# Editing a minibinder against a bacterial phosphoesterase

The surface this binder covered is a patch of strands and loops toward the C-terminal end of a bacterial phosphoesterase. It offers aromatic and aliphatic side chains, several glutamates, and backbone groups available for hydrogen bonding. Every structure and binding outcome here is an in silico prediction, not a measurement.

Target sequence: MKKLAVISDIHDNLANLDKALQYILKKTEVNYLIFTGDGQSFEVWQKIDQLPFPTFGAIGNADVTLVDRLKDLKNIKIFDPLGKIEIANRKIIFNHYPDIVKQALNSTEKKYDLALHGHTHQPWEEYYQGTRILNPGNIANLLYSPSFALIDLDDMKSKLIFLNEI

Starting binder, 86 residues: MSKKRKLRIIIFDEETGKEIEYVDVSEEFLDRVLAFLRNNFPQYAKGKPMVSESDDPDKPSKAIQVALDLEQAEKFIEFAEKLKKQ

Backbone model:
């Protein structure tokens, strides 16, 4: 069984991040995590870097002043301008911005199983040129209820987790 | 006590990001709710809310968040209340 957690838009809310990560580590069998950006503080990125499984990240608008410091992180693989990974035989692209993801999908040479973004803080799902695009919502609780997503990489079914329900 | 078969729809003011209200309907109406959003509100023409699920018998079995302006929210609540009566 292969499971992916997707988190985004944390904006230095360490308490909500801790709550999400505790759930992921103790109540799920997650094998991978993608962070689609806007940690805002180095401490957020450090906590994600310490996860005990492969972790991948994108730079958000709130992270631009941190980029030089983020090079010191050891485990998270950070992608800029576009995340492209293959995990559990699934081809996944991601970026903090939805327009960058859609721009990448306009290519006719590659098919992707999933595209991920953040930025808007709203949990969201749509199909664009045959590829599912997904936003896990925000951890920050600045707009809308805080959430993250879990994705089963075997059947590609997704589940949204609201932090106020765990 | 049993909310296992309910869909909770949490309605946010899209301008402020704050919750206005929620409505519970039978979970079987999820597709009808998504269709109403798609057909009546331009922000939902190309995408949809993600669905949260719960096995906890004290919680709704499914939940979604929607973001609407106040006029849209009034229209949506009227629709959702009619579904509750079915």
């Amino acid at each position: 069984m292969k499971k992916l957690a997707v988190i985004s838009d944390i904006h230095d809310n360490l308490a909500n991040l801790d709550k999400a990560l505790q759930y992921i580590l103790k109540k799920t069998e997650v094998n991978y995590l993608i962070f689609t950006g806007d940690g805002q503080s180095f401490e957020v990125w450090q906590k994600i870097d310490q996860l005990p499984f492969p972790t991948f990240g994108a730079i958000g608008n709130a992270d631009v002043t941190l980029v030089d410091r983020l090079k010191d992180l050891k485990n998270i693989k950070i992608f800029d301008p576009l995340g492209k990974i293959e995990i559990a035989n699934r081809k996944i692209i991601f970026n903090h911005y939805p327009d960058i993801v859609k721009q990448a999908l306009n290519s006719t040479e590659k098919k992707y199983d999933l595209a991920l973004h953040g930025h808007t803080h709203q949990p969201w799902e749509e199909y664009y040129q045959g590829t599912r695009i997904l936003n896990p919502g925000n951890i920050a609780n600045l707009l809308y209820s805080p959430s993250f997503a879990l994705i089963d990489l075997d059947d590609m079914k997704s589940k949204l987790i609201f932090l106020n329900e765990i | 006590m049993s909310k296992k078969r309910k869909l909770r729809i949490i309605i946010f003011d899209e301008e402020t990001g704050k919750e206005i209200e929620y409505v519970d309907v039978s979970e079987e109406f999820l597709d009808r709710v998504l269709a109403f959003l798609r057909n009546n509100f331009p922000q939902y023409a190309k995408g949809k809310p993600m669905v949260s699920e719960s096995d906890d018998p004290d919680k709704p079995s499914k939940a979604i968040q929607v973001a609407l302006d106040l006029e849209q929210a009034e229209k949506f609540i009227e629709f959702a209340e009619k579904l509750k009566k079915q």

In the starting model, the binder's loop from K48 to S52 ran across the target, making backbone hydrogen bonds with target E125 and L160. Binder F12, G17, Q65 and A67 gathered around target Y144 and S145, while binder K59 reached target E165.

Each variant was built from and compared with the working design, meaning the best one so far. All edits are to the binder.

## 1. T16→F + G47→P

T16→F + G47→P sharply weakened predicted binding. Both loop residues had only grazed the target, T16 at L143 and G47 at W124, E125 and E126. The variant could not be placed reliably, so its contacts are unknown. Proline restricts the backbone far more than glycine and may have distorted the loop, though the bulky phenylalanine could also be responsible.

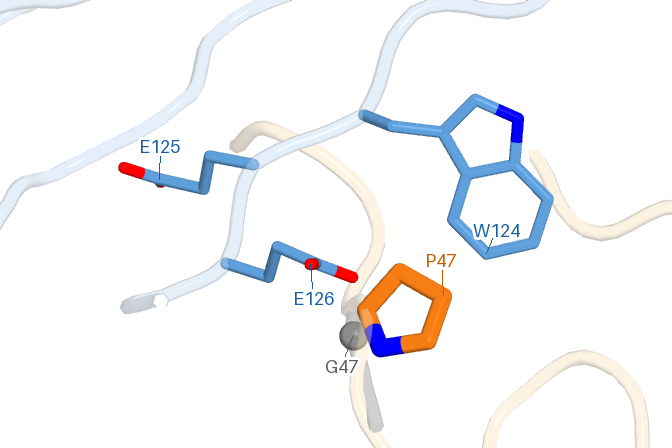
G47→P near target W124, E125 and E126, with the old side chain gray, the new one orange and target residues blue. Dashes in these pictures mark polar contacts in a single prediction; the text follows the consensus of the predictions, so the two can differ.

## 2. E14→F + K48→R

The E14→F + K48→R variant was expected to bind more weakly than the working design. R48 kept the backbone hydrogen bond and packing with target E125 and added a salt bridge. In the loop at 14, however, phenylalanine lost the glutamate's faint touch on target Y144. Binder G17 also lost its hydrogen bond to Y144, and F12 its contact with S145. Those losses may have outweighed the new charge pair.

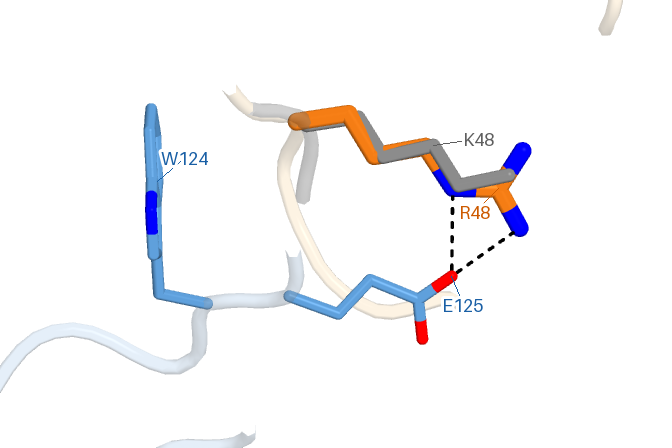
K48→R beside target W124 and E125.

## 3. E14→Y + K59→E

With E14→Y + K59→E, the modelled binder held the target less firmly. Y14 merely brushed target Y144, as the glutamate had. Loop residue K59 had hydrogen-bonded to the backbone of target E165, and its replacement put two negative charges close together, a plausible penalty. Hydrogen bonds from binder Y44 to Q122 and from S52 to L160 also disappeared.

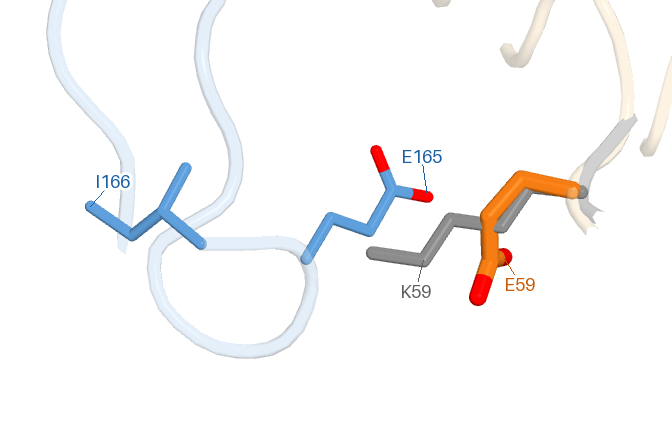
K59→E beside target E165 and I166.

## 4. G47→Y + S52→Y + A67→W

Relative to the working design, G47→Y + S52→Y + A67→W greatly weakened the predicted association. S52 had lain against target L160 and F162, and A67, on the binder's third strand, against Y144. No dependable bound structure emerged. Three small residues had become large aromatics, so crowding is a reasonable guess, but no single edit can be blamed.

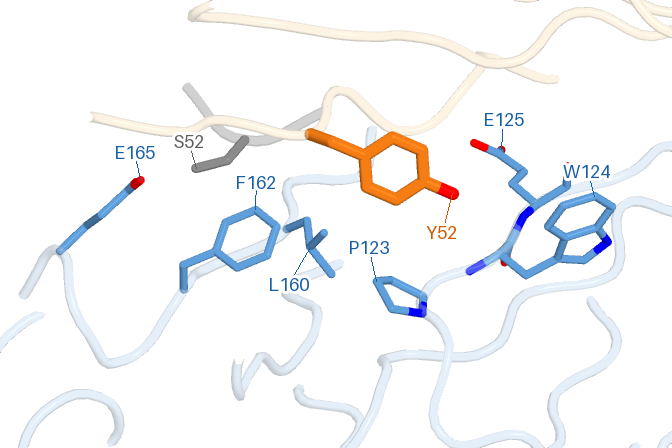
S52→Y among target P123, W124, E125, L160, F162 and E165.

## 5. S52→M

For S52→M, computed affinity declined. Serine had hydrogen-bonded to the backbone of target L160, which methionine's side chain cannot do in the same way. M52 left L160 and rested against F162 and E165. Binder K59 gained a salt bridge to E165, while F12 lost touch with S145. The small hydroxyl apparently suited this site better than extra hydrophobic length.

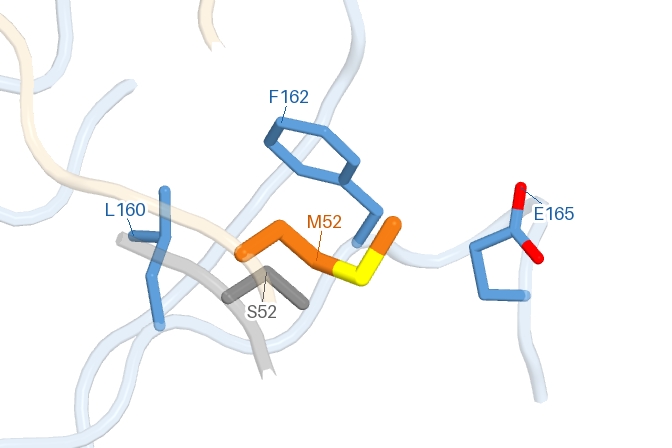
S52→M with target L160, F162 and E165.

## 6. F12→G + G47→D

F12→G + G47→D cut predicted binding severely. F12, on the first strand, had leaned on target Y144 and S145. Glycine removed that ring, while aspartate brought negative charge to a position near target E125 and E126. Either could have hurt, and the modelled pose was too uncertain to say which. The starting binder remained the working design.

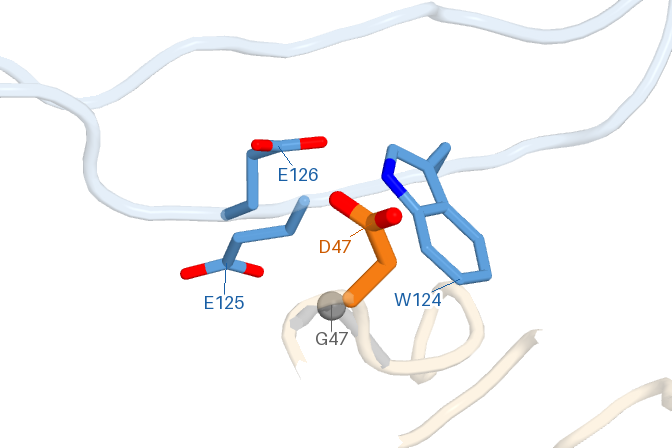
G47→D near target W124, E125 and E126, with the variant laid onto the earlier design's pose.

## 7. Q65→E

The Q65→E variant was predicted to bind more strongly. On the third strand, glutamine had hydrogen-bonded to both the side chain and backbone of target S145 and contacted F162. Glutamate kept the side-chain bond and the packing, but the backbone bond went, as did binder F12's contact with S145. A carboxylate may accept the serine's hydrogen bond more strongly, though the contacts alone do not explain the gain. Q65→E joined the working design.

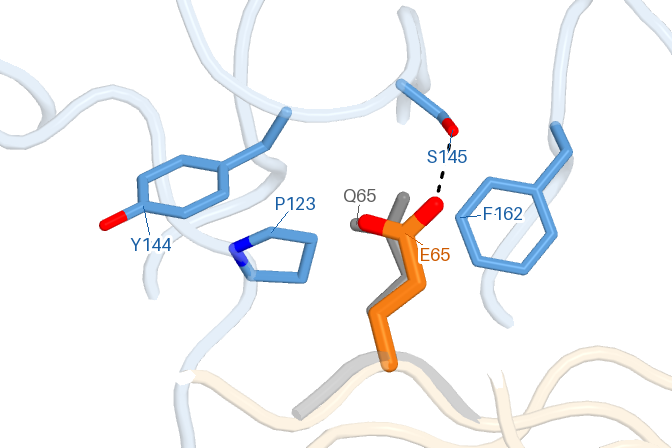
Q65→E with target P123, Y144, S145 and F162.

## 8. K48→R + M50→W + S52→G

With K48→R + M50→W + S52→G, the binder's predicted hold was far looser. All three edits fell in the loop crossing the target, where M50 had nestled among target P123, W124, L134 and L160. No trustworthy pose was found. Tryptophan's bulk and the loss of the serine hydroxyl were both plausible causes.

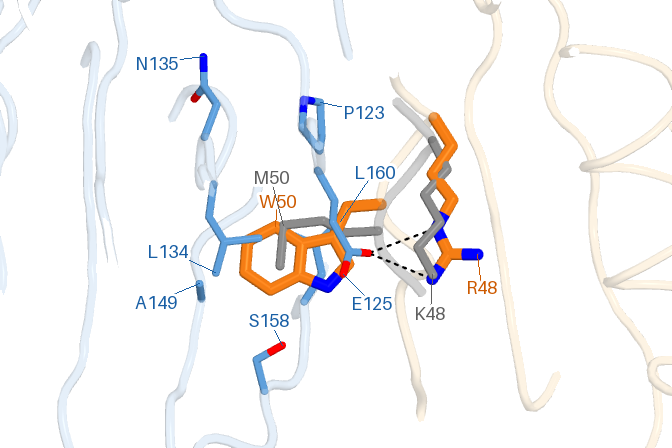
M50→W and K48→R with target P123, E125, L134, N135, A149, S158 and L160.

## 9. K48→R + M50→W

Compared with the working design, K48→R + M50→W also weakened the modelled association greatly. The binder again had no reliable placement, even with S52 intact, so losing the serine was not needed for the drop. Since R48 had been accommodated beside target E125 in variant 2, suspicion fell on the tryptophan.

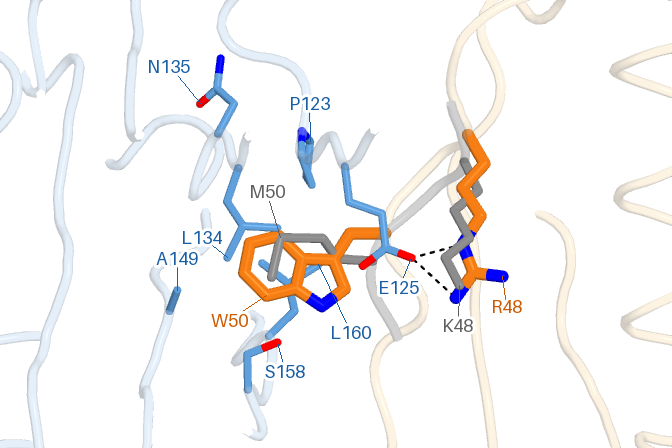
M50→W and K48→R amid target P123, E125, L134, N135, A149, S158 and L160.

## 10. G17→H + K46→G

Predicted affinity improved with G17→H + K46→G. G17 had offered only a backbone hydrogen bond to target Y144. Histidine instead hydrogen-bonded to the backbone of L143 and lay against both L143 and Y144, a natural role for a flat, polar ring. Loop position 46 skimmed target E126 and Y127 before and after, and binder E65 lost its packing with S145. H17 seems the likelier contributor, but it was not tested alone. Both edits were carried forward.

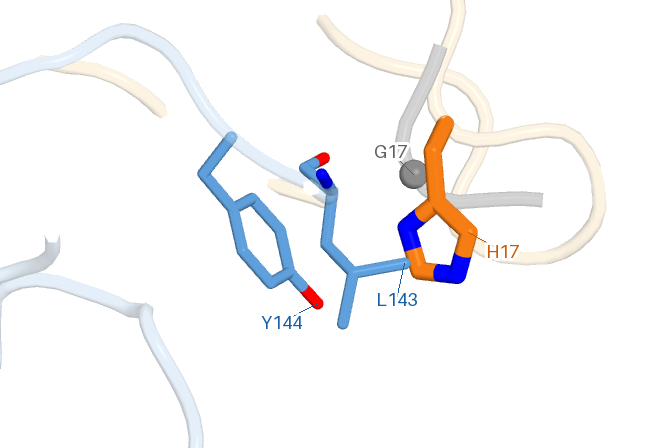
G17→H beside target L143 and Y144.

## 11. K48→R + A67→G

K48→R + A67→G lowered predicted binding by a wide margin. R48 again added a salt bridge to target E125, and binder M50 and E65 picked up contacts with E125 and S145, respectively. Position 67, only lightly touching Q122 and Y144, lost Q122, and binder H17 came off Y144. Glycine may have loosened the third strand and the arrangement around that tyrosine, although the contact changes were modest for so large a drop.

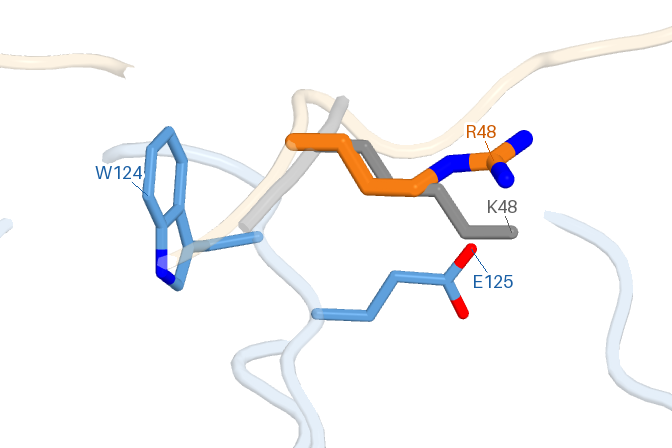
K48→R next to target W124 and E125.

## 12. N39→D + K48→R + D56→N

The N39→D + K48→R + D56→N variant was expected to bind more tightly. Position 39, in the first helix, made no lasting target contact either way. R48 formed its salt bridge with target E125. Loop position 56, previously out of contact, lost its negative charge and just reached target E165, perhaps easing repulsion.

Nearby, binder E53 gained a backbone hydrogen bond with L160, S54 settled against E165, and K59 moved its hydrogen bond from the backbone of E165 to that of N164. R48 had also appeared in poorer variants, so the credit belongs to the combination. All three edits entered the working design.

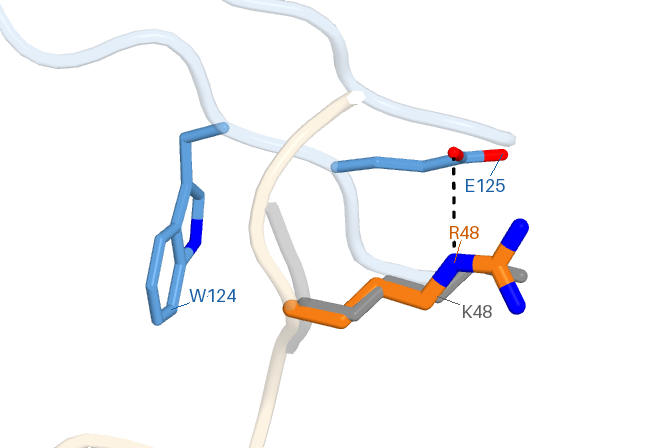
K48→R with target W124 and E125.

## 13. M50→W

With M50→W alone, the modelled binder held the target much less firmly. Tryptophan kept methionine's partners, reached target N135, A149 and S158, and made a backbone hydrogen bond with P123. But binder V51 and E53 both lost their backbone bonds to L160, and E53 left K159. The rigid ring probably fitted only by pushing the adjoining backbone away from the target strand. More contacts at one residue can cost its neighbours theirs.

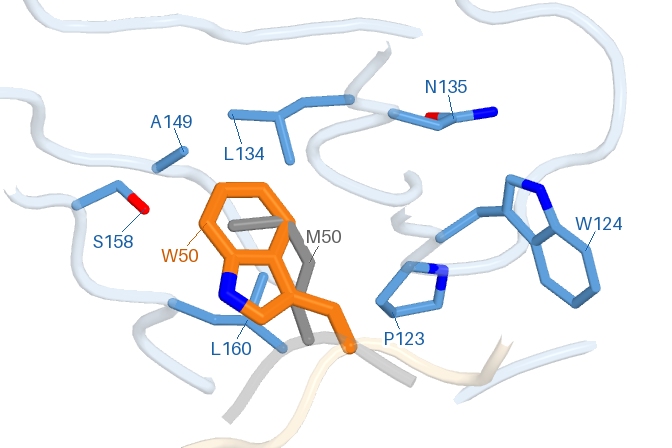
M50→W among target P123, W124, L134, N135, A149, S158 and L160.

## 14. R5→E + M50→W + A67→G

Against the working design, R5→E + M50→W + A67→G weakened the predicted association considerably. Loop position 5 stayed clear of the target. W50 spread out as before, also reaching K159, and the V51 bond to target L160 was again missing. G67 only grazed Q122 and Y144, and binder H17 lost Y144. New hydrogen bonds from binder Y44 and E65 to Q122 evidently did not compensate.

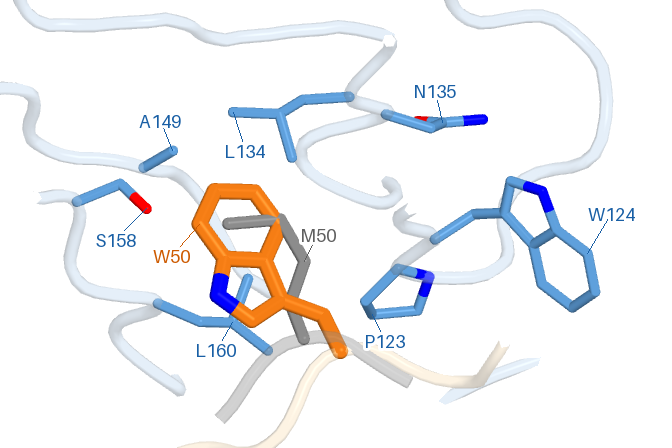
M50→W with target P123, W124, L134, N135, A149, S158 and L160.

## 15. E28→K + M50→W

Computed affinity fell steeply with E28→K + M50→W. The charge reversal at 28 lay in a loop away from the interface. W50 extended to target P136 this time, but binder V51 lost its bond to L160, E53 left K159 and H17 left Y144. The pattern resembled that of tryptophan alone.

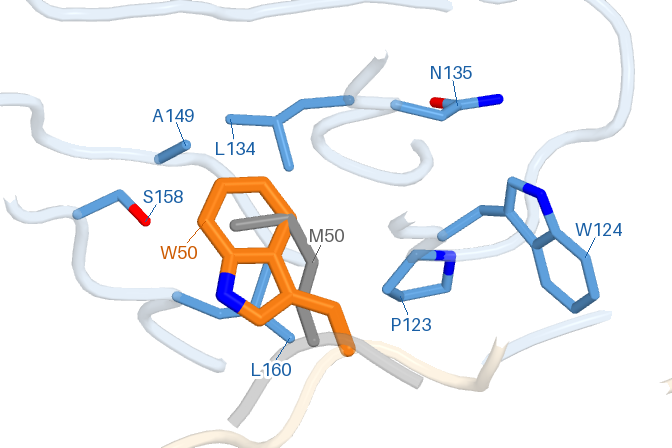
M50→W amid target P123, W124, L134, N135, A149, S158 and L160.

## 16. M50→W + K59→L + A67→G

M50→W + K59→L + A67→G greatly reduced predicted binding. L59 still touched target E165 but lacked the amine to hydrogen-bond with N164. G67 traded packing against Y144 for a backbone hydrogen bond, and binder Y44 and E65 bonded to Q122. With W50 again in its enlarged footprint, binder V51 lost its bond to L160, while R48 and H17 lost their packing with E125 and Y144, respectively.

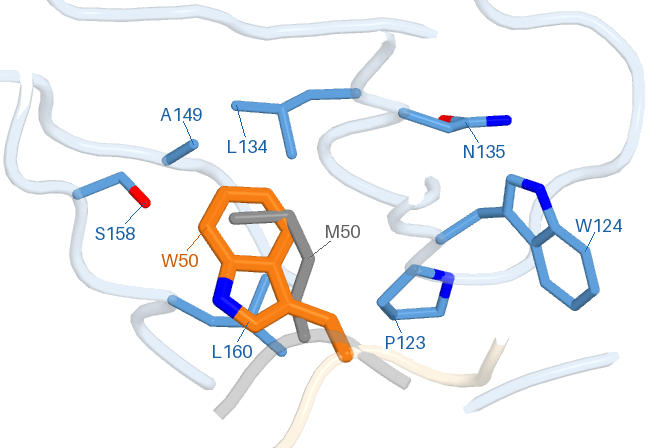
M50→W beside target P123, W124, L134, N135, A149, S158 and L160.

## 17. R38→A + M50→W + E81→K

The R38→A + M50→W + E81→K variant was predicted to bind far more weakly. Positions 38 and 81, in the first and second helices, had no persistent target contact before or after. W50 made its broad set of contacts, while binder V51 and E53 lost their links to L160 and K159, respectively. The tryptophan was probably enough to account for the result.

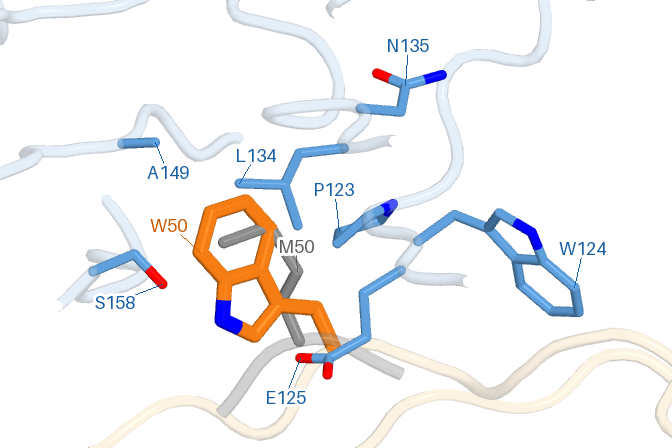
M50→W with target P123, W124, E125, L134, N135, A149 and S158.

## 18. M50→W + A67→G

With M50→W + A67→G, the binder's modelled grip was much weaker. G67 exchanged its packing against target Y144 for a backbone hydrogen bond, and binder Y44 and E65 bonded to Q122. W50 again spread toward S158 and K159, while the V51–L160 bond and the E53–K159 and H17–Y144 contacts were lost. Removing alanine's methyl group did not offset the larger ring.

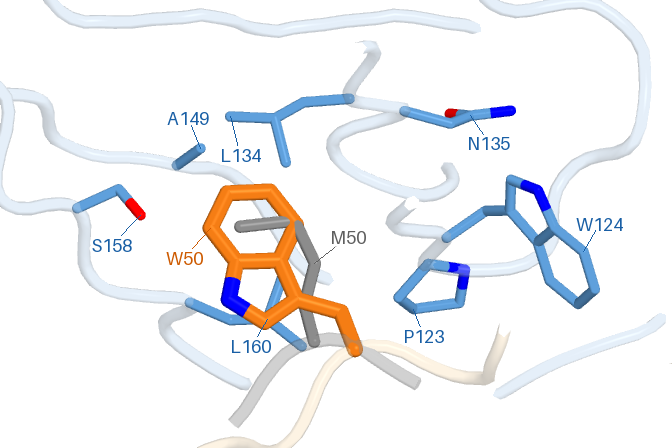
M50→W surrounded by target P123, W124, L134, N135, A149, S158 and L160.

## What this target wants from a binder

The best design was variant 12, carrying G17→H + N39→D + K46→G + K48→R + D56→N + Q65→E. It was predicted to bind far better than the starting binder, with a confidently modelled interface.

Final sequence: MSKKRKLRIIIFDEETHKEIEYVDVSEEFLDRVLAFLRDNFPQYAGGRPMVSESDNPDKPSKAIEVALDLEQAEKFIEFAEKLKKQ

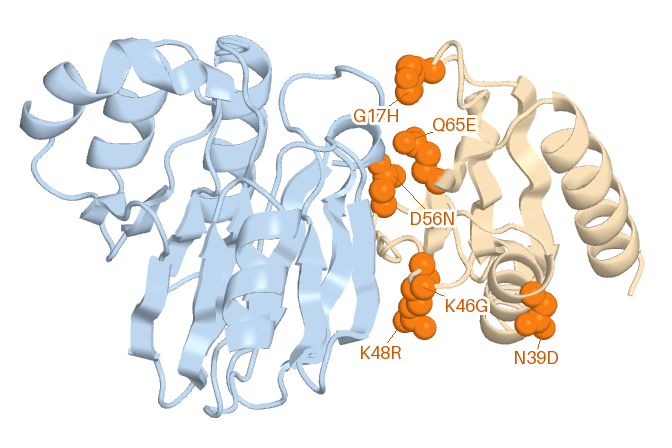
The final complex, with the target pale blue, the binder pale orange and side chains that differ from the start as orange spheres.

The predictions favored a binder loop lying close along the target's strands, with backbone hydrogen bonds from R48 to target E125 and from V51 and E53 to target L160. Between these, position 50 suited a flexible hydrophobic methionine among target P123, W124, L134 and L160. Position 52 suited a small, polar serine, which in the final model touched L160 and F162 and hydrogen-bonded to E165.

Around target L143, Y144 and S145, the favored arrangement had binder rings at F12 and H17, a small alanine at 67, and glutamate at 65 to hydrogen-bond with S145. Binder Y44 and A63 added contacts with target W124 and F162, respectively. Near the target's glutamates, the best design used positive or neutral groups: R48 by E125, and K59 and N56 by E165.

The predictions argued most clearly against tryptophan at 50, and also against methionine at 52. Replacing G47, putting aromatics at 14, or changing F12, K59 or A67 occurred only in poorer variants, but always alongside other edits, so those warnings are less certain. Overall, the predictions favored side chains that fit without disturbing the backbone pairing with the target.